# Reshaping a minibinder against a bacterial ferredoxin-type domain

The target was a bacterial protein containing a 2Fe-2S ferredoxin-type domain, and the binder was a helical miniprotein of 63 residues.

Target sequence: MNTSVSITINGIAYERSIPIRMLLVDFIRYEAGLTGTHVGCTFEGACGACTVHLDGDAIKSCLVLAVQCDGRWITTVEGLAEGSELHPLQIAFNEHHALQCGYCTSGLLMTGVDLIEKDSELNEEKVRHGITGNLCRCAGYSNIVDAILSVARARTHEEEV

Starting binder: PNLSEEEYEDLEYMIRMFLRAVENGIFKSPEEQRAHLKVFIKLFGLDEEEVEELVEEVYARLQ

Backbone model:
Amino acid sequence: MNTSVSITINGIAYERSIPIRMLLVDFIRYEAGLTGTHVGCTFEGACGACTVHLDGDAIKSCLVLAVQCDGRWITTVEGLAEGSELHPLQIAFNEHHALQCGYCTSGLLMTGVDLIEKDSELNEEKVRHGITGNLCRCAGYSNIVDAILSVARARTHEEEV
Amino acid sequence: PNLSEEEYEDLEYMIRMFLRAVENGIFKSPEEQRAHLKVFIKLFGLDEEEVEELVEEVYARLQ
Repeated sequence: MNTSVSITINGIAYERSIPIRMLLVDFIRYEAGLTGTHVGCTFEGACGACTVHLDGDAIKSCLVLAVQCDGRWITTVEGLAEGSELHPLQIAFNEHHALQCGYCTSGLLMTGVDLIEKDSELNEEKVRHGITGNLCRCAGYSNIVDAILSVARARTHEEEV
Repeated sequence: PNLSEEEYEDLEYMIRMFLRAVENGIFKSPEEQRAHLKVFIKLFGLDEEEVEELVEEVYARLQ
């Protein structure tokens, strides 16, 4: 059975007739053509490589059907940049050498941005807890944690000014 | 529910995916969970009670 959906991804509305069983991650990759979102754990939600934002909340896109997102707003890793300007966390991942193979990077970025947006008092323990759902076999978690904390601290200082 | 066998099989699959999402903490509030269940109401022409009964039935089978 097919149905029509309208899903906004990175500010662009995608209207499609899709099978009702289609996963959100497959809609993102194949209907929208946005391949920065990955699946590494056979759709069980264990690795977090499929993490995107749904209406401002980090979610694993392999656990949600596309029809459940009709009329809703998705942000993917491609949408973190504002025009040609990278998100501060993307810059911080590079500066802290948190990027190794890139496969897990999109999910960790999306999780990290959500943590920064939702908690004004992030510390190392909170960050380590918040990324437990994102597996990375290539990079040391210390570099990833440091990158996330560096952005969280800079944002707190910016808000005071 | 007045569903064909095919419609029932599709709905059951979608309910299994919903329950997996609940178990994985995808939904941040009871309001968000209800919003996702309303998708099934609209797609299959059911009412809220019918959807809730089917969710409970599928949940019981997964135990």

The site on the target combined hydrophobic residues, including Ile20, Ile59, Leu63 and Leu65, with polar ones such as Arg21, Asp57, Gln68 and Arg72. All structures and binding changes here came from a model's predictions, and none was measured. Every swap was made in the binder, starting from the current lead, the best design up to that point.

## Met17→Ile and Lys28→Pro

Met17, in the binder's first helix, rested on target Leu63 and Leu65, while loop residue Lys28 lay against target Asp57. The variant was predicted to bind better than the starting design and became the current lead. Ile17 kept both leucines and added target Leu23, whereas Pro28 had no lasting contact. A branched side chain may have suited this hydrophobic patch, or proline may have steadied the loop.

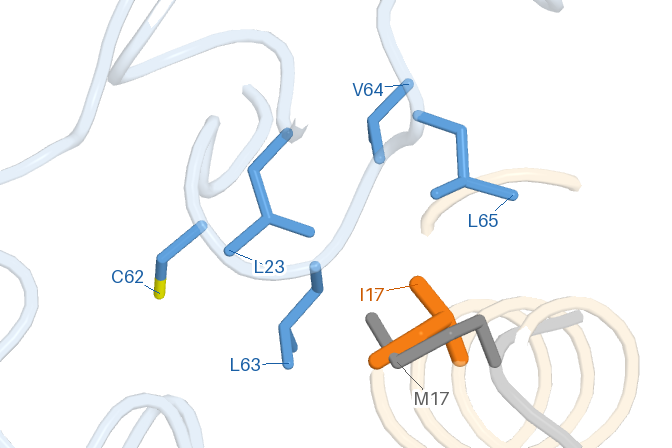
Met17→Ile near target Leu23, Leu63 and Leu65, with the old side chain gray, the new one orange and target residues blue. Here and below, any dashes link polar atoms that lie close in one sampled model; a bond that most other predictions lack is treated as absent in the text.

## Glu32→Arg, Leu43→Phe and Phe44→Leu

In the second helix, Glu32 formed a salt bridge with target Arg72, Leu43 touched target Thr3, Ile20 and Val67, and Phe44 met target Met1 and Ile20. These swaps appeared to leave predicted affinity far lower. The model could not place the binder reliably, so charge repulsion and a disturbed hydrophobic fit were only possible explanations.

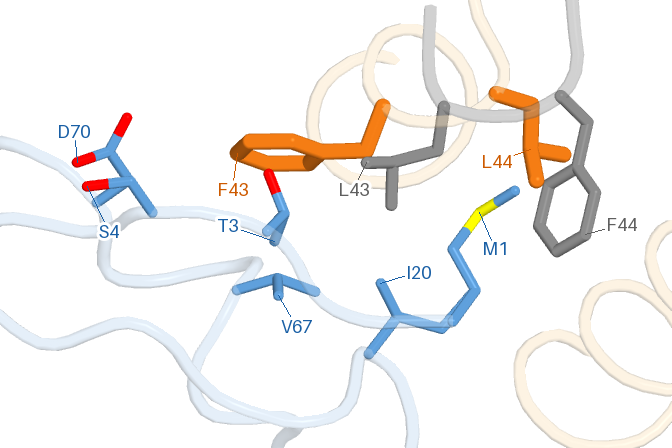
Leu43→Phe and Phe44→Leu near target Met1, Thr3, Ile20 and Val67.

## Asp10→His, Tyr13→Glu and His36→Asn

Asp10 touched target Ile20 and paired with target Arg21, which Tyr13 also leaned against. His36 sat on target Gln68. This variant was predicted to bind less tightly than the lead. His10 still touched Arg21, but the salt bridge passed to Glu13, and Asn36 only grazed target Gln68 and Arg72. The replacement ion pair perhaps could not repay the lost packing.

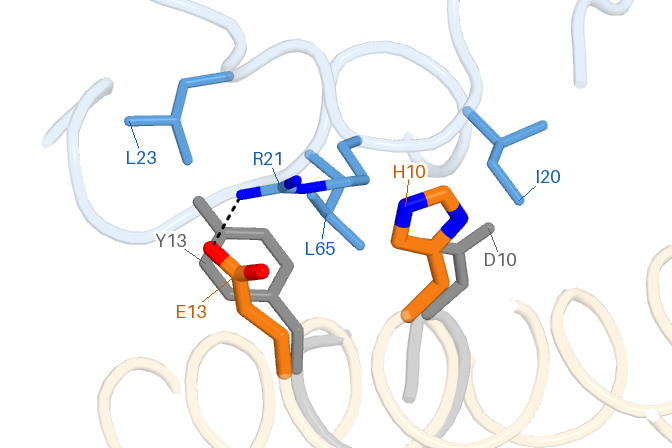
Asp10→His and Tyr13→Glu near target Ile20 and Arg21.

## Asp10→Glu, Glu32→Asp and Leu43→Trp

The two acids paired with target Arg21 and Arg72, respectively, and Leu43 lay among target Thr3, Ile20 and Val67. After these swaps, the model showed a loss in affinity. Both salt bridges survived and Trp43 also reached target Met1, but binder Ala21 and Ile26 came off target Leu63, and binder Val39 off target Val67. The bulky indole may have shifted the binder.

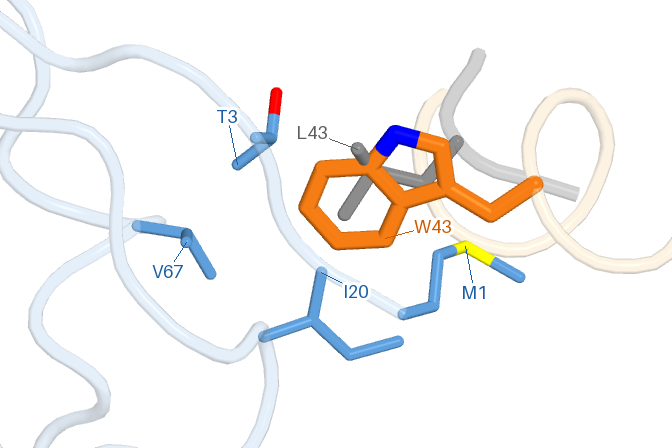
Leu43→Trp near target Met1, Thr3, Ile20 and Val67.

## Arg20→Gly, Ile26→Val and Leu43→Phe

Binder Arg20 and loop residue Ile26 both touched target Leu63, with Ile26 also covering target Ile59 and Val64. Leu43 met target Thr3, Ile20 and Val67. Against the lead, the prediction was far worse. Gly20 made no steady contact, Val26 lost Leu63, and Phe43 lost Ile20. Uncovering these hydrophobic residues probably hurt, and glycine may also have loosened the helix.

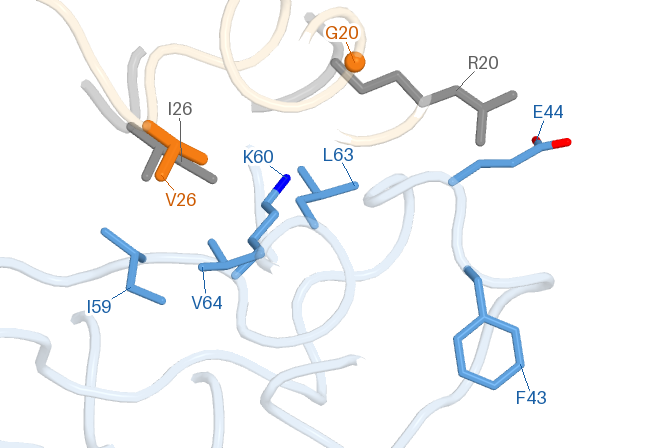
Ile26→Val and Arg20→Gly near target Phe43, Glu44, Ile59 and Leu63.

## Tyr13→Met, Met14→Trp and Ile26→Gln

Tyr13 lay along target Arg21, Met14 bridged target Ile20 and Leu65, and Ile26 covered target Ile59, Leu63 and Val64. Predicted affinity came out much lower. No dependable binding mode emerged, though a large ring at position 14 and a polar amide at 26 could each have fitted poorly.

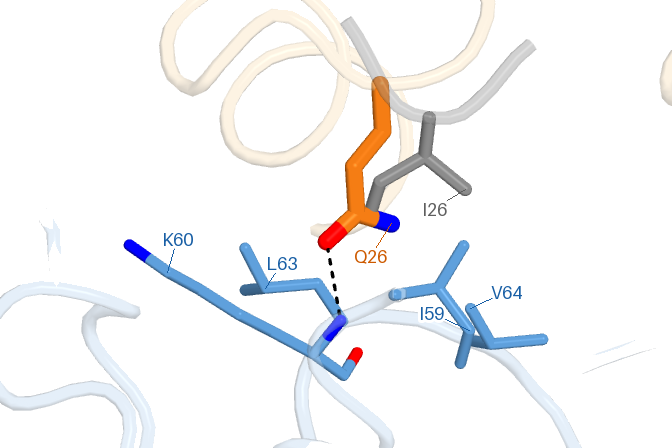
Ile26→Gln near target Ile59, Lys60, Leu63 and Val64.

## Ala21→Gly, Phe27→Tyr and Ala35→Arg

Binder Ala21 touched target Leu63, Phe27 touched target Val64, and Ala35 just brushed target Arg72. This variant was predicted to bind more tightly and became the lead. Gly21 and Tyr27 made only glancing contacts, while Arg35 lay against Arg72 despite their shared charge. Binder Arg20, Pro28 and Val39 picked up target Glu44, Asp57 and Gln68, respectively, although binder Ile26 left target Ile59 and Val64. The binder may have reseated, but the contacts offered no clear explanation.

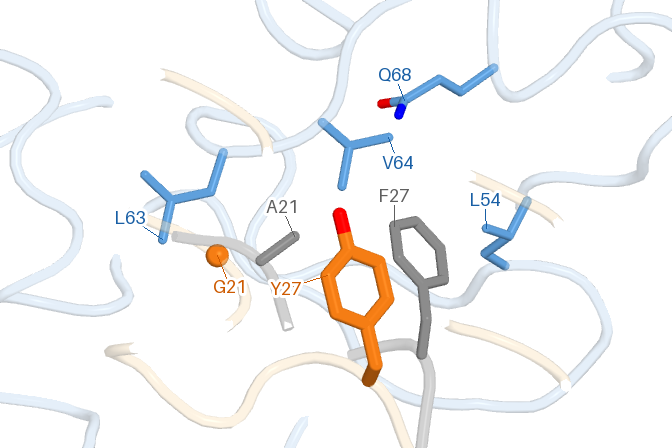
Phe27→Tyr and Ala21→Gly near target Leu63, Val64 and Gln68.

## Glu9→Asp, Phe18→Trp and Glu56→Ala

Glu9 skimmed target Arg21, Phe18 skimmed target Gln68, and Glu56, in the third helix, had no steady partner. The swaps brought a predicted gain in affinity, and all were carried forward. Asp9 made a backbone hydrogen bond with Arg21, Trp18 stayed marginal, and Ala56 remained clear of the target. Binder Ile26 and Tyr27 now both reached target Ile59. The new bond and loop packing plausibly helped, though no single swap could be credited.

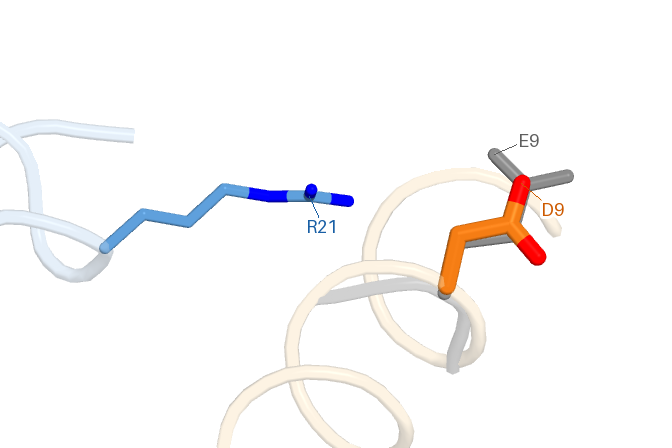
Glu9→Asp beside target Arg21.

## Tyr13→Arg and Tyr27→Ile

Tyr13 rested on target Arg21, and Tyr27 on target Ile59. The variant fared far worse than the lead in the prediction. Arg13 still touched Arg21, but Ile27 only brushed target Val64, and binder Pro28 left target Asp57. Added positive charge beside Arg21 or a shorter reach from the loop could have been responsible.

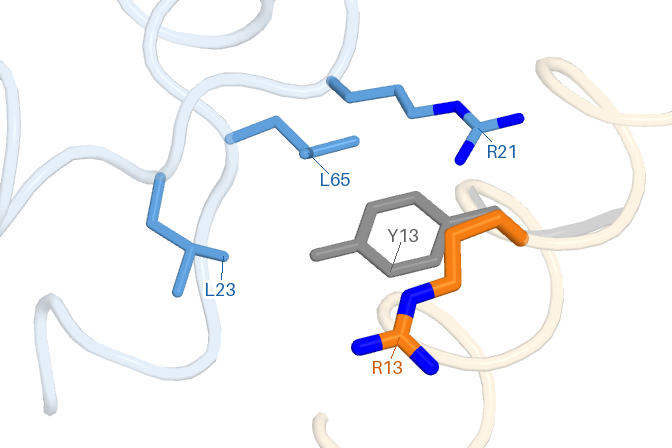
Tyr13→Arg near target Arg21, Leu23 and Leu65.

## Ile26→Thr, Glu32→Arg and Phe40→Lys

Ile26 contacted target Ile59, Lys60 and Leu63, Glu32 paired with target Arg72, and Phe40 covered target Leu65 and Gln68. These changes left modelled affinity far lower. Thr26 hydrogen-bonded to the Lys60 backbone but lost Ile59, Arg32 faced the like-charged Arg72, and Lys40 turned to target Val67 and a salt bridge with target Asp70. The new polar bonds apparently did not make up for the lost packing and original ion pair.

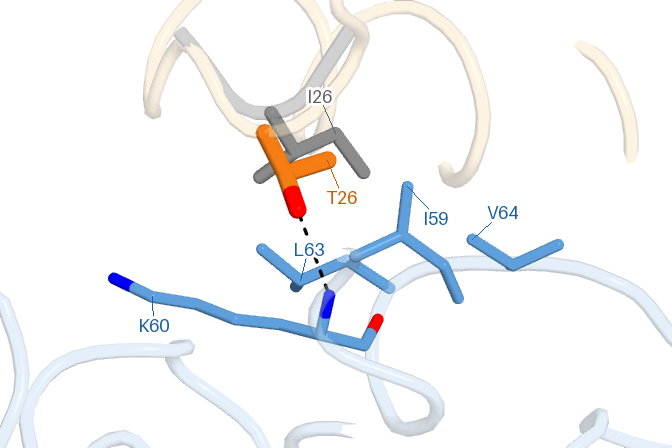
Ile26→Thr near target Ile59, Lys60, Leu63 and Val64.

## Tyr8→Arg and Asp47→Ser

Neither Tyr8, in the first helix, nor loop residue Asp47 had a steady target contact. This variant was predicted to bind about as tightly as the lead, which was kept. Binder Ile17 regained target Leu65, but both new side chains stayed off the interface, which probably explained the tolerance.

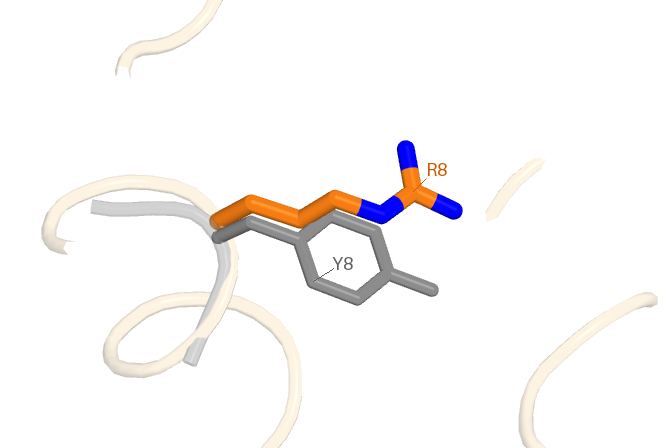
Tyr8→Arg, with no target residue near enough to draw.

## Asp9→Glu, Met14→Arg and Ile26→Val

Asp9 had its backbone hydrogen bond with target Arg21, Met14 spanned target Ile20 and Leu65, and Ile26 met target Ile59, Lys60 and Leu63. After the swaps, predicted affinity fell sharply. The binder's placement was too uncertain to read contacts. A charge on hydrophobic surface and a shortened loop side chain were both plausible causes.

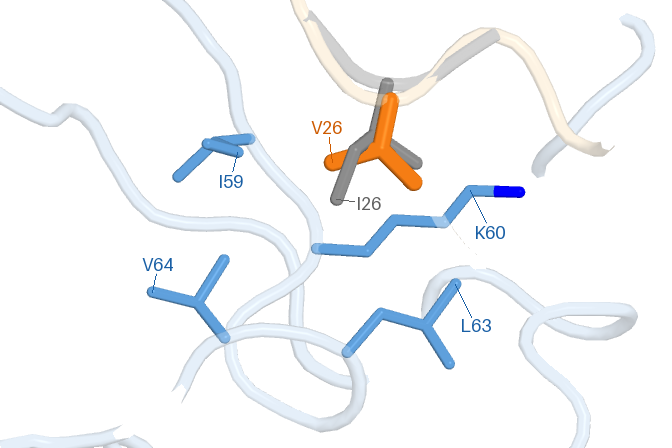
Ile26→Val near target Ile59, Lys60 and Leu63, with the variant overlaid on the earlier design's pose.

## Met14→Ile and His36→Leu

Met14 lay across target Ile20 and Leu65. His36 rested on target Gln68, with a backbone hydrogen bond to it and another hydrogen bond to target Arg72. The prediction was much worse than for the lead. Ile14 kept both partners, whereas Leu36 retained the packing but neither bond. Binder Asn24, Ile26 and Pro28 also lost contacts. Position 36 may have needed histidine's combination of shape and polarity, although Ile14 could have contributed.

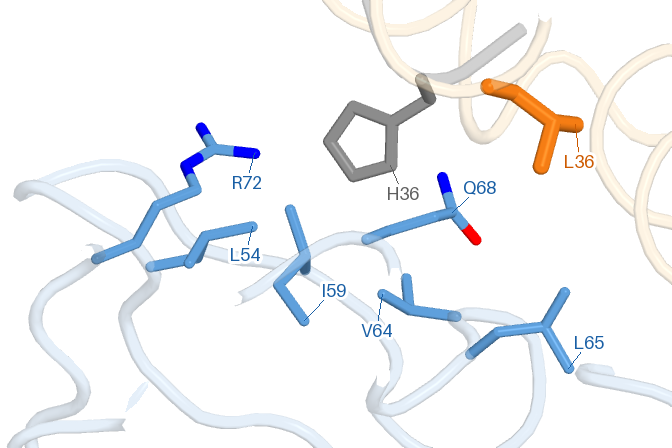
His36→Leu near target Gln68 and Arg72.

## Met14→Phe, Asn24→Ser and Phe44→Trp

Met14 touched target Ile20 and Leu65, Asn24 touched target Leu63, and binder Phe44 touched target Met1 and Ile20. Affinity was expected to end up far lower. Phe14 added target Arg21, but Ser24 hardly reached Leu63, Trp44 lost Met1, and binder Ile17 left target Leu23. Larger rings around Ile20 may have disturbed the neighboring fit.

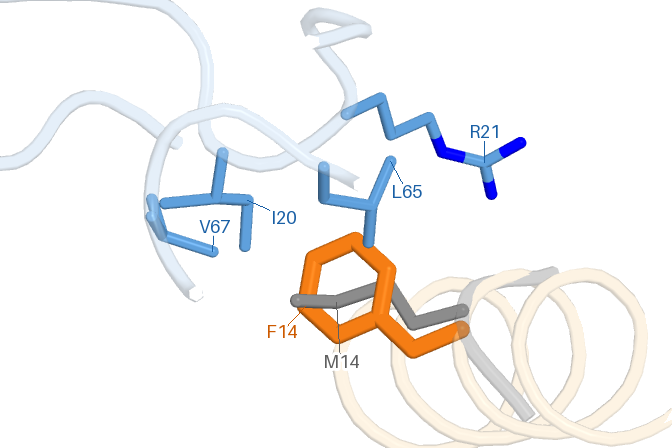
Met14→Phe near target Ile20, Arg21, Leu65 and Val67.

## Ile17→Met, Arg20→Glu and Arg35→Glu

Ile17 contacted target Leu23 and Leu63. Binder Arg20 hydrogen-bonded to the backbone of target Phe43 and lay against target Glu44 and Leu63, while Arg35 adjoined target Arg72. The variant was predicted to bind less tightly. Met17 lost Leu23, Glu20 lost the hydrogen bond and most of the packing, and Glu35 formed no salt bridge with Arg72. An acid at position 20 probably suited the nearby Glu44 poorly.

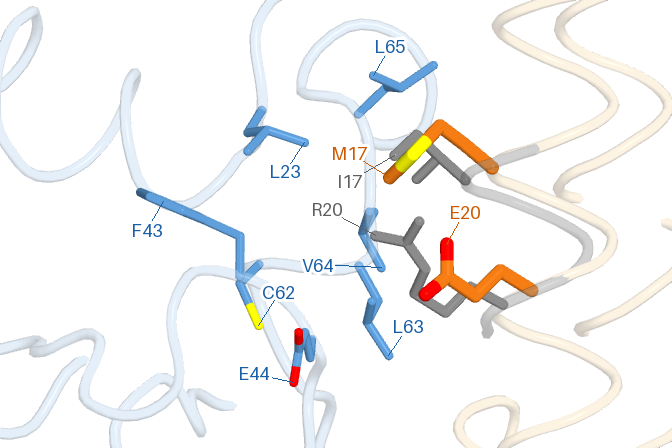
Ile17→Met and Arg20→Glu near target Leu23, Phe43, Glu44 and Leu63.

## Tyr8→Arg, Tyr27→Phe and Glu52→Ala

Tyr27 touched target Ile59, while Tyr8 and third-helix Glu52 had no steady partners. Predicted affinity was on a par with the lead, which was retained. Phe27 kept Ile59 and the other two positions stayed clear, suggesting that the hydroxyl at position 27 was dispensable.

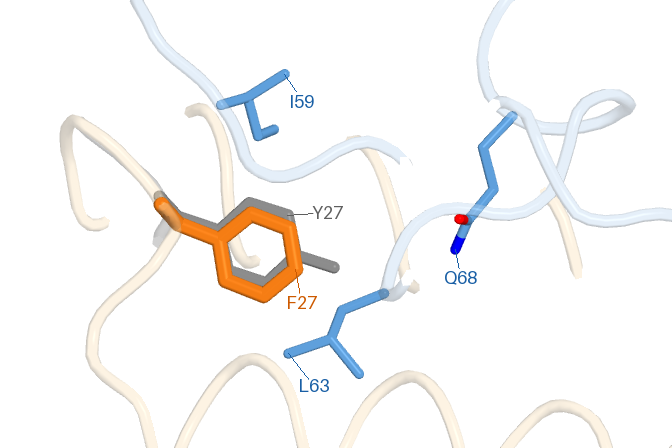
Tyr27→Phe near target Ile59, Leu63 and Gln68.

## The resulting design and the target's preferences

The best design carried Glu9→Asp, Met17→Ile, Phe18→Trp, Ala21→Gly, Phe27→Tyr, Lys28→Pro, Ala35→Arg and Glu56→Ala. It was predicted to bind far better than the start, with a confidently modelled interface.

Final binder: PNLSEEEYDDLEYMIRIWLRGVENGIYPSPEEQRRHLKVFIKLFGLDEEEVEELVAEVYARLQ

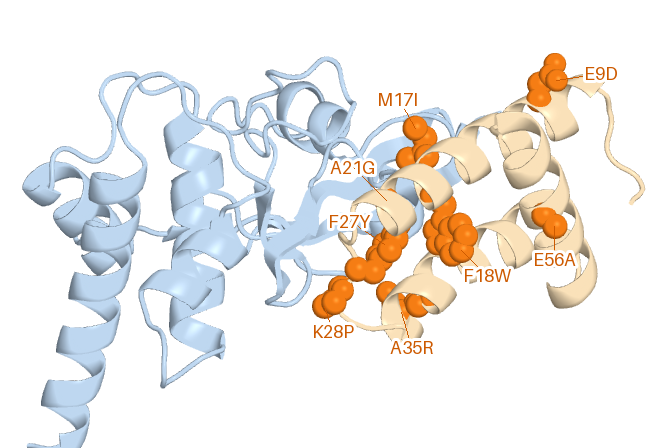
The final complex, with the target pale blue, the binder pale orange and side chains changed from the start as orange spheres.

Because swaps came in groups, the preferences were inferences. The predictions favored a fitted hydrophobic center: binder Met14 across target Ile20 and Leu65, Ile17 on target Leu23 and Leu63, and Ile26 with an aromatic residue at 27 over target Ile59. Binder Phe40, Leu43 and Phe44 extended this surface toward target Met1 and Thr3.

Around that center, they favored binder Asp9, Asp10 and Tyr13 at target Arg21, Arg20 at target Phe43 and Glu44, and Glu32 and His36 at target Arg72 and Gln68. Binder positions 8, 47 and 52 tolerated change. Every variant that replaced Met14 or Ile26, enlarged Leu43 or reversed the charge at 32 lost predicted affinity. The predictions argued against those moves, and against trading established packing for a new polar bond.